The target is a NADAR family protein.

Target sequence: MIREFQDEYRWLSNFAPCCIILDNVKYQSVEHAYMSAKSDDKEWKHFCQTEPKASSVKKASADIVLIDDWTSKRVEIMRQCLYQKYAQEPYKSLLIATKHEYLQEGNNWEDKFWGVCLETNEGENILGKLIMEIRERLF

Starting minibinder: DESDQEEEDLALQILSHILQILMVLYQNFKFALKDSDDEELRKLIEQLMKIYLELMKIYTKFQFDDDYDQ

This is the structural model for those sequences.
């Protein structure tokens, strides 16, 4: 079991650099692309396209107006981004090498939807589950 | 200040480009290994992956600071 995406498993982070294309626009990582999809505002998407720091994009996302039904759309948006990331080397080879290890996105900030809070051991680990779904299709 | 932000953004962009170059090298070397049983090439690819992963750790720490929450 991989408990968190740190150290030798840091490449599992959504912040890892990779090419993600949404609506013919290139983004620098899964995080940049995912955050861009939260709003239809073209200035917001341009900011997500050009800002180097994923943390700056995440901080700025607190002030945006979300698209309708964001909660119902976010999982499929994340899945599409992850499919693109893990089709790219080295992420494809790295993911195959994890074989059938359980992948947990452990965190210290109580994200219980995408990951698991390491202090409480609570969370749905949707990010880890999506990555494991994609891994099964690479065999 | 604005000057510090611009230098930080440039440094992060440069590091991102270095990682992209290593990704391309990895893919090209792995393709070359596909046509060969070259043990030295296999070792080189493993070393390249180790370097990539170490730079990945630096890139993400630089990008987030230690107290960034995801």
């Amino acid at each position: 079991m991989i408990r968190e995406f740190q150290d030798e498993y840091r490449w599992l982070s959504n912040f890892a650099p990779c090419c993600i294309i949404l609506d013919n626009v290139k983004y620098q990582s899964v995080e940049h692309a995912y955050m861009s999809a939260k709003s239809d505002d073209k200035e917001w998407k341009h900011f997500c396209q050009t800002e180097p720091k994923a943390s700056s994009v995440k901080k700025a996302s607190a002030d945006i107006v979300l698209i309708d039904d964001w909660t119902s759309k976010r999982v499929e948006i994340m899945r599409q981004c992850l499919y693109q990331k893990y089709a790219q080397e080295p992420y494809k080879s790295l993911l195959i090498a994890t074989k059938h290890e359980y992948l947990q996105e452990g965190n210290n900030w109580e994200d219980k939807f995408w990951g698991v809070c390491l202090e409480t051991n609570e969370g749905e680990n949707i990010l880890g589950k999506l990555i494991m779904e994609i891994r099964e299709r690479l065999f | 200040d604005e000057s510090d932000q611009e230098e930080e953004d440039l440094a992060l962009q440069i590091l991102s480009h270095i990682l992209q170059i290593l990704m391309v090298l990895y893919q090209n070397f792995k393709f070359a290994l596909k046509d060969s049983d070259d043990e030295e090439l296999r070792k080189l690819i493993e070393q390249l992956m180790k370097i990539y992963l170490e730079l990945m750790k630096i890139y993400t720490k630089f990008q987030f600071d230690d107290d960034y929450d995801q």

All structures and effects on binding described here are predicted by computation, and none has been measured.

## Round 1: positions 57 and 68

Placing leucine at the binder's Lys57 and methionine at Tyr68 is predicted to be neutral. Leu57 keeps the lysine's contact with target Asp7 and adds Arg10, while Met68 gives up the tyrosine's marginal contacts with target Glu31 and Lys58. The starting design remains the current lead.

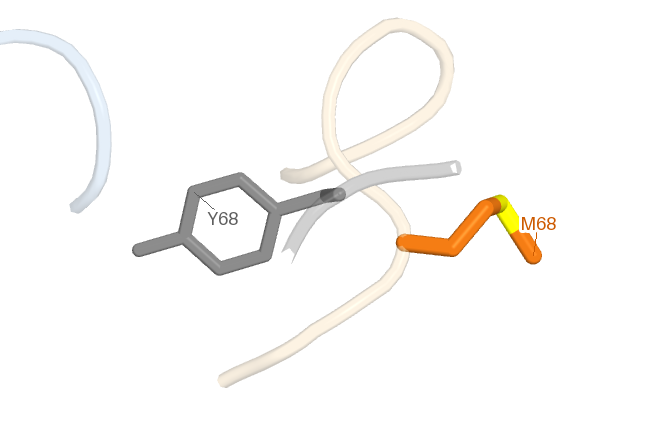
Methionine in place of Tyr68, with the old binder overlaid on the new pose and the old side chain gray and the new orange; target residues, blue in close-ups, are too distant to appear. In every panel, a dashed line is a polar contact in that particular model; the discussion ignores those that don't recur across predictions.

## Round 2: positions 59 and 62

With tryptophan in place of Tyr59 and glutamine in place of Phe62, predicted affinity falls. In the second helix, Tyr59 rests against target Pro17 and Phe62 grazes target Lys53. The variant cannot be placed reliably on the target, so its contacts offer no explanation, and both mutations are dropped.

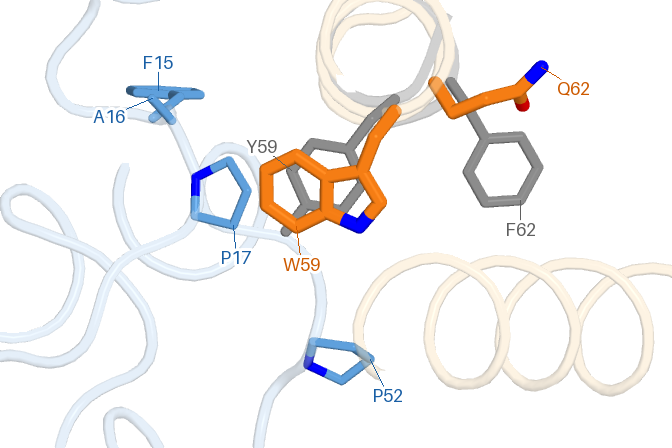
Tryptophan in place of Tyr59 and glutamine in place of Phe62, with target Phe15, Ala16, Pro17 and Pro52.

## Round 3: position 53

Tryptophan in place of the binder's Leu53 is predicted to impair binding. The leucine lies against target Trp11 and Leu94, a hydrophobic pairing that may leave too little room for an indole ring. No dependable pose emerges to confirm this, and leucine stays.

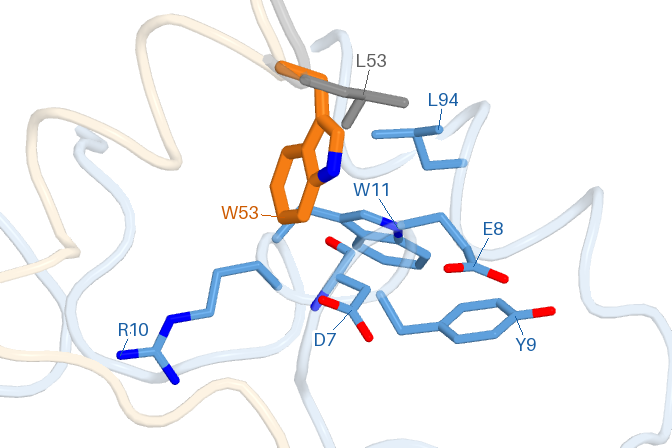
Tryptophan in place of Leu53, overlaid on the earlier pose, near target Arg10, Trp11 and Leu94.

## Round 4: positions 57 and 69

Arginine in place of Lys57, together with threonine in place of Asp69, leaves predicted affinity about level. Arg57 preserves both the positive charge and the contact with target Asp7, and neither residue at tail position 69 engages the target steadily. A salt bridge appears between binder Asp65 and target Lys59, but the current lead stands.

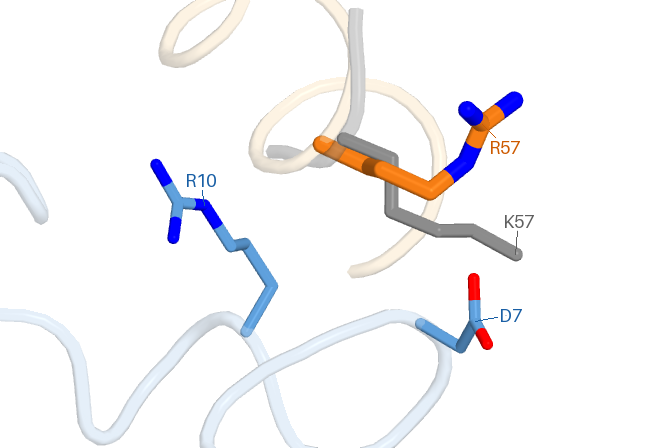
Arginine in place of Lys57, with target Asp7 and Arg10.

## Round 5: positions 8, 30 and 59

The modelled interaction gets weaker with aspartate in place of Glu8, phenylalanine in place of Lys30 and serine in place of Tyr59. The original residues supply, respectively, a salt bridge to target Lys53, a hydrogen bond to Ser93 and contact with Pro17. The variant's placement is uncertain, no single mutation can be blamed, and all are discarded.

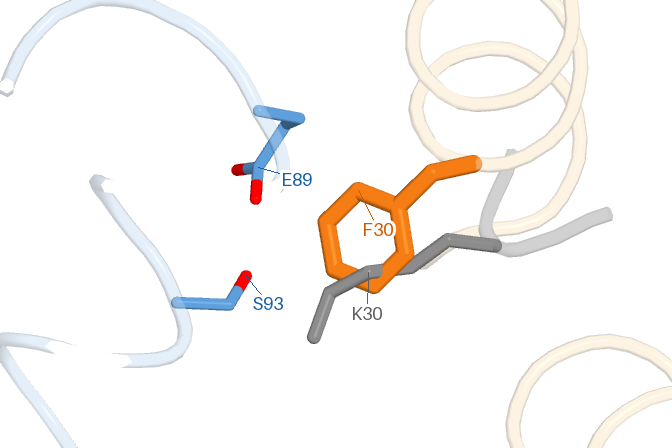
Phenylalanine in place of Lys30, with target Glu89 and Ser93.

## Round 6: position 62

Leucine in place of Phe62 is predicted to be neutral. Both side chains only brush target Lys53, suggesting that the aromatic ring contributes little here. The current lead keeps its phenylalanine.

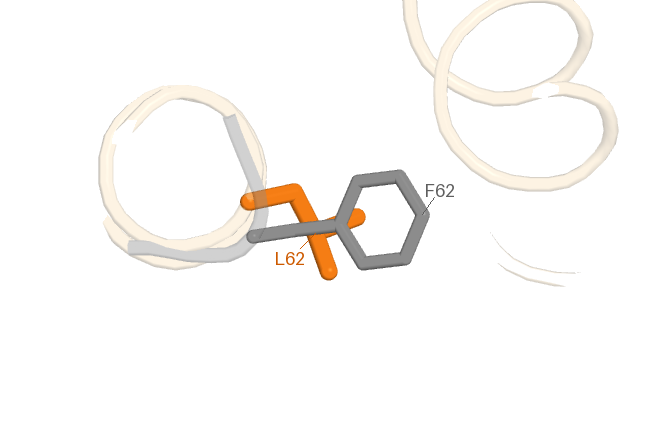
Leucine in place of Phe62, with no target residue near enough to be shown.

## Round 7: position 63

Glutamate in place of Gln63 is predicted to improve binding greatly. Just beyond the second helix, the glutamine touches target Lys53 and bonds to Ser55 through its own backbone. Glutamate hydrogen-bonds to target Ser55 and the backbone of Ala54 and Ser55, reaches Phe15, and makes a backbone bond to Arg10.

Target Ala54 and Ser55 begin a helix, where exposed amide groups suit a negatively charged acceptor, which plausibly explains the gain. Binder Asp65 also pairs with target Lys58, while Glu8 loses its salt bridge. This variant becomes the current lead.

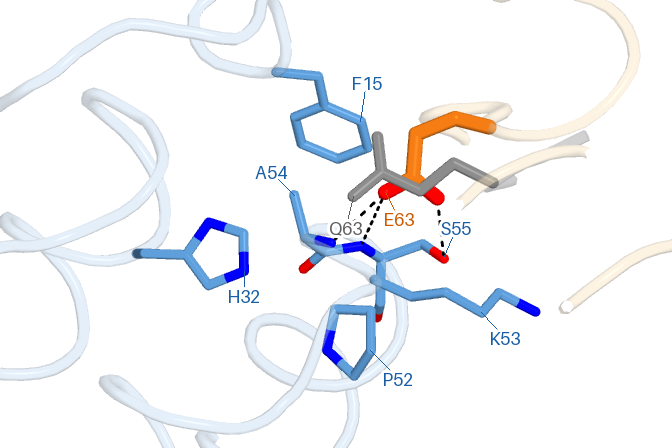
Glutamate in place of Gln63, with target Phe15, Lys53, Ala54 and Ser55.

## Round 8: positions 30 and 59

Histidine in place of both Lys30 and Tyr59 is predicted to be deleterious. Position 30 trades its hydrogen bond to target Ser93 for contact with Glu89, His59 stays against target Pro17, and binder Glu63 loses some contact with target Ser55. The two effects cannot be separated, and neither mutation is kept.

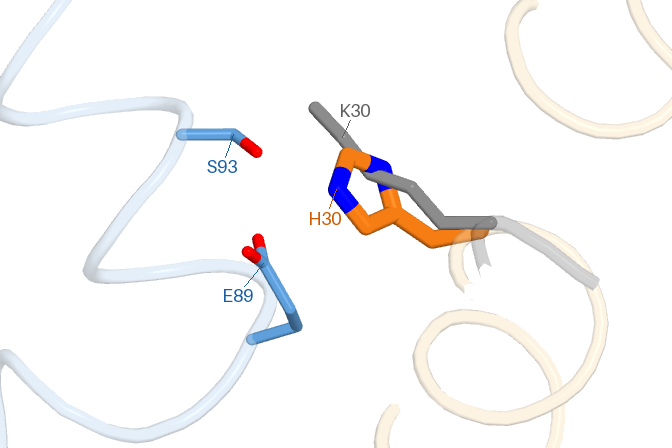
Histidine in place of Lys30, with target Glu89 and Ser93.

## Round 9: positions 12 and 59

Predicted affinity rises with phenylalanine in place of Leu12 and arginine in place of Tyr59. In the first helix, the leucine meets only target Lys53, whereas the broader ring also covers Pro52. Arg59 maintains contact with target Pro17, and binder Phe62 gains a backbone bond to target Lys53, although Glu63 loses its Arg10 bond. Either mutation could be responsible, and both enter the current lead.

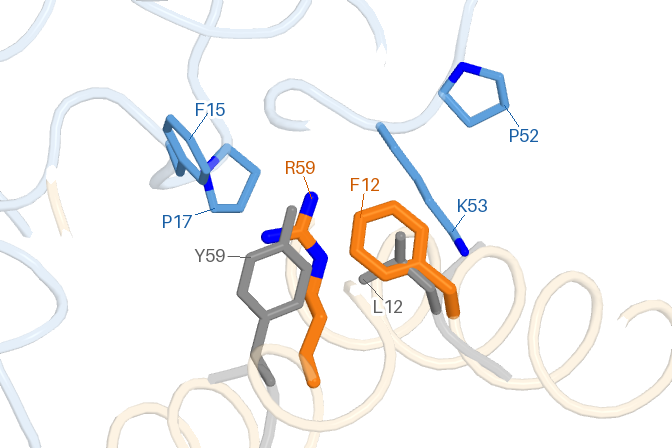
Phenylalanine in place of Leu12 and arginine in place of Tyr59, with target Phe15, Pro17, Pro52 and Lys53.

## Round 10: position 59

Histidine in place of Arg59 weakens the modelled interaction. Both residues touch target Pro17, so the local contacts do not explain the difference, though arginine's length or charge may matter. Farther away, binder Tyr26 parts from target Ser93. Arginine is retained.

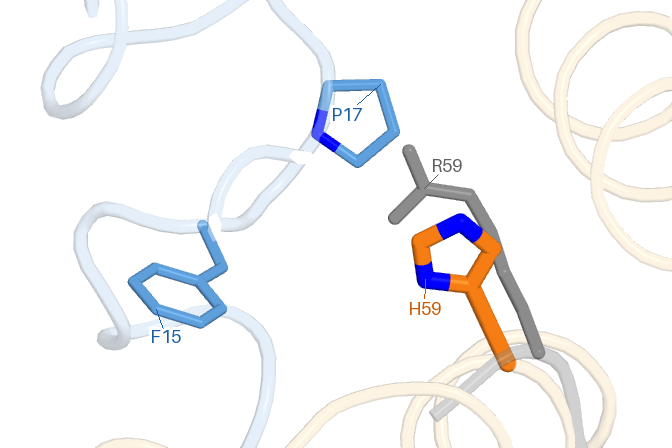
Histidine in place of Arg59, with target Phe15 and Pro17.

## Round 11: positions 52, 63 and 69

Phenylalanine in place of Tyr52, methionine in place of Glu63 and glutamate in place of Asp69 are together predicted to be neutral. Phe52 stays against target Pro90 and Tyr91 but lacks the hydroxyl that bonded to Tyr91. Met63 still meets target Phe15 and Ser55, bonding only through its backbone, and Glu69 has no lasting partner. The pose shifts, perhaps offsetting the lost bonds, so glutamate at 63 is not indispensable in this combination. The current lead is unchanged.

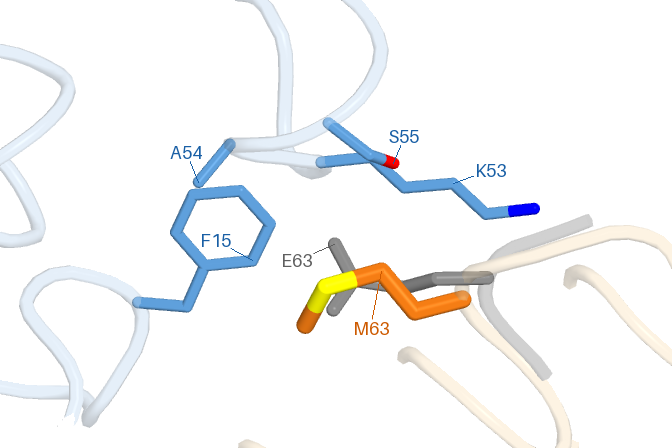
Methionine in place of Glu63, with target Phe15, Lys53, Ala54 and Ser55.

## Round 12: positions 20, 30 and 52

Phenylalanine in place of both Gln20 and Tyr52, with histidine in place of Lys30, is predicted to be beneficial. Gln20 has no steady partner, but Phe20 lies against target Pro17 and Cys18. His30 meets target Glu89, and Phe52 keeps its nonpolar contacts while losing the bond to target Tyr91. Binder Met23 now reaches target Cys18, and Arg59 bonds to the backbone of target Phe15. Added hydrophobic coverage is a plausible cause, though no mutation is tested alone, and all three are carried forward.

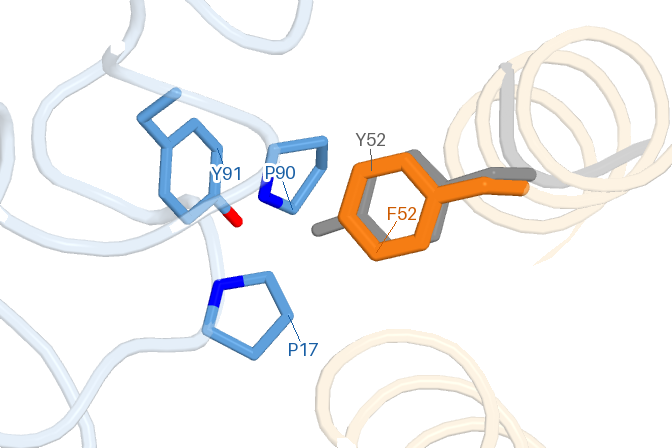
Phenylalanine in place of Tyr52, with target Pro17, Pro90 and Tyr91.

## Round 13: positions 29, 53 and 56

Predicted affinity hardly moves with valine in place of Phe29, isoleucine in place of Leu53 and glutamine in place of Met56. Position 29 stays off the interface, and Ile53 keeps target Leu94 while exchanging Trp11 for Glu8. Gln56 surrenders the methionine's contacts with target Arg10, Ala16 and Pro17 but hydrogen-bonds to Tyr91, which may compensate. None is adopted.

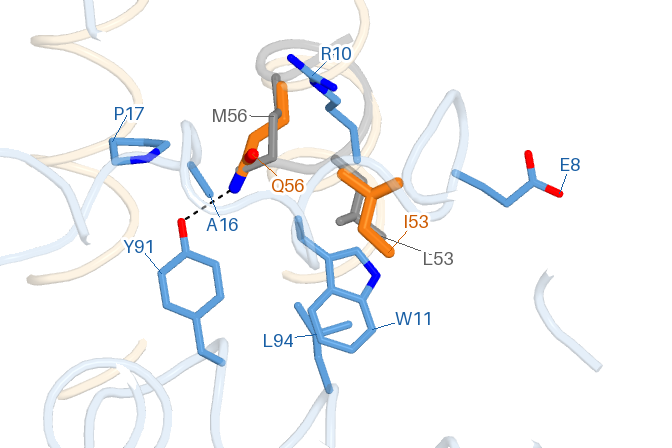
Glutamine in place of Met56 and isoleucine in place of Leu53, with target Trp11, Pro17, Tyr91 and Leu94.

## Round 14: position 23

Tyrosine in place of Met23 is predicted to be strongly deleterious. The methionine fits among target Cys18, Pro90 and Tyr91. Tyrosine adds hydrogen bonds to target Gln88 and the Cys19 backbone but loses Pro90, while binder Met56 and Arg59 lose target Tyr91 and Pro17, respectively. The rigid ring probably disturbs the surrounding fit by more than its bonds repay, and methionine stays.

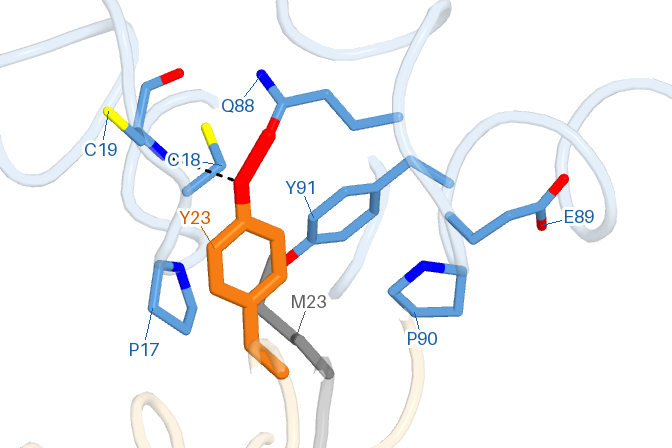
Tyrosine in place of Met23, with target Cys18, Cys19, Gln88, Pro90 and Tyr91.

## Round 15: position 65

Proline in place of Asp65 has no clear effect on predicted binding. This tail position loses its salt bridge to target Arg10 and its contact with Phe15, and binder Glu63 loses its bonds to target Ser55. The contacts do not explain why these losses are tolerated. Aspartate remains in the current lead.

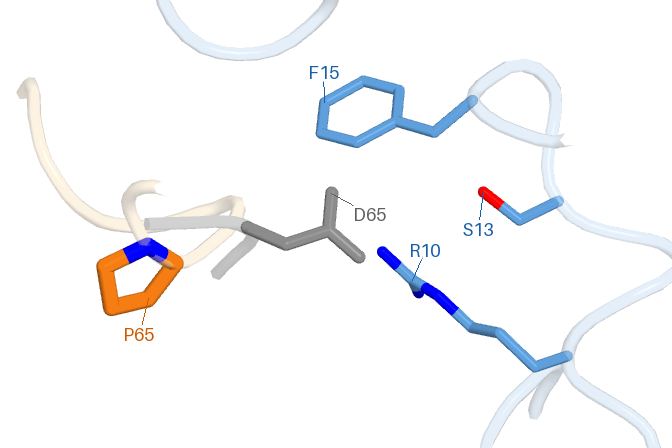
Proline in place of Asp65, with target Arg10, Ser13 and Phe15.

## Round 16: positions 19, 59 and 63

With phenylalanine in place of Leu19, methionine in place of Arg59 and lysine in place of Glu63, predicted affinity falls sharply. Phe19 and Met59 still touch target Pro17, but the bond from position 59 to the target's Phe15 backbone disappears. Lys63 makes no stable contact, and the pose shifts. A positive charge is probably ill suited to the target's Ala54 and Ser55 amides, although the other mutations may share the blame. All are rejected.

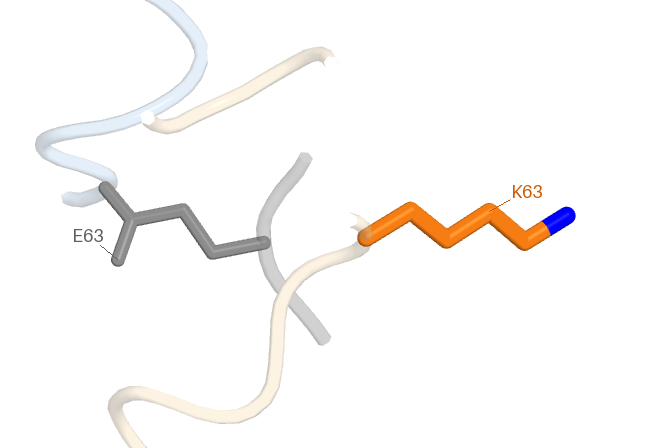
Lysine in place of Glu63, with the old binder overlaid on the new pose and no target residue close enough to draw.

## Round 17: positions 59, 64 and 70

Phenylalanine in place of Arg59, threonine in place of Phe64 and isoleucine in place of Gln70 are jointly predicted to impair binding. Phe59 keeps target Pro17 but cannot bond to the Phe15 backbone. Thr64 only skims the target, where phenylalanine lay against Ser55 and Lys59. Ile70 gains a backbone bond to target Arg74, but binder Asp9 loses its salt bridge and Met56 loses target Trp11 and Tyr91. The cause cannot be isolated, and the current lead stays.

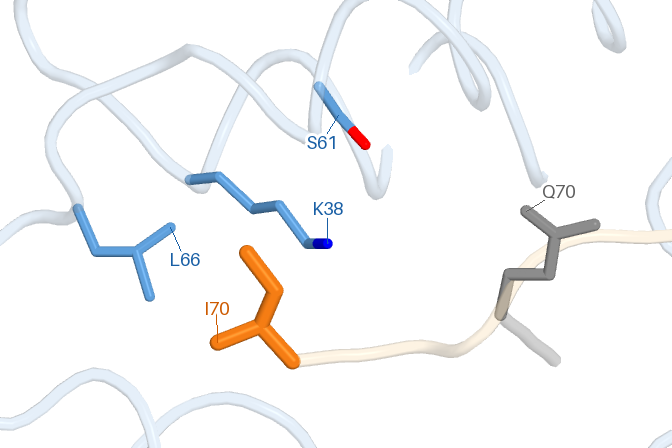
Isoleucine in place of Gln70, with the old binder overlaid on the new pose, near target Lys38, Ser61 and Leu66.

## The final design and the target's preferences

The best design comes from round 12 and carries Phe12, Phe20, His30, Phe52, Arg59 and Glu63. Its interface is modelled with confidence, and its predicted binding is far stronger than that of the starting design.

Final sequence: DESDQEEEDLAFQILSHILFILMVLYQNFHFALKDSDDEELRKLIEQLMKIFLELMKIRTKFEFDDDYDQ

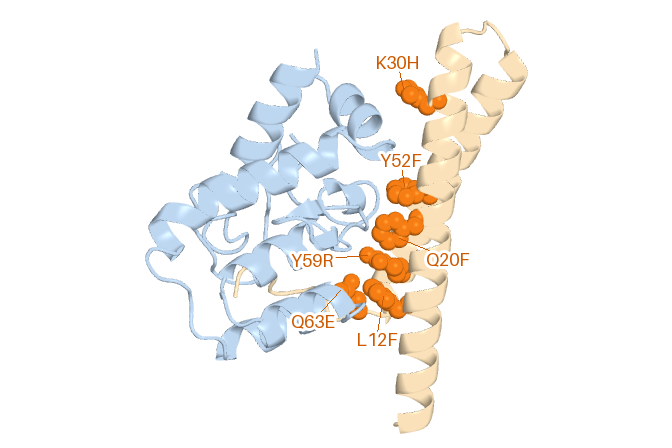
The final complex, with the target pale blue, the binder pale orange and the side chains that differ from the start as orange spheres.

The predictions favor a largely hydrophobic face over target Trp11, Pro17, Cys18, Pro90, Tyr91 and Leu94, supplied by binder Leu19, Phe20, Met23, Met49, Phe52, Leu53 and Met56. Flexible methionine suits position 23, and a moderately sized aliphatic residue suits 53. Phenylalanines at 12, over target Pro52 and Lys53, and at 20 are supported only in combination with other mutations.

Among polar residues, the predictions favor glutamate at binder position 63, facing target Ala54 and Ser55, and arginine at 59, beside target Phe15 and Pro17. Positions 57, 62, 65 and 69 appear to tolerate some change. They argue against tyrosine at 23, tryptophan at 53, histidine at 59 and, less certainly, lysine at 63, and against adding hydrogen bonds at the expense of the hydrophobic fit.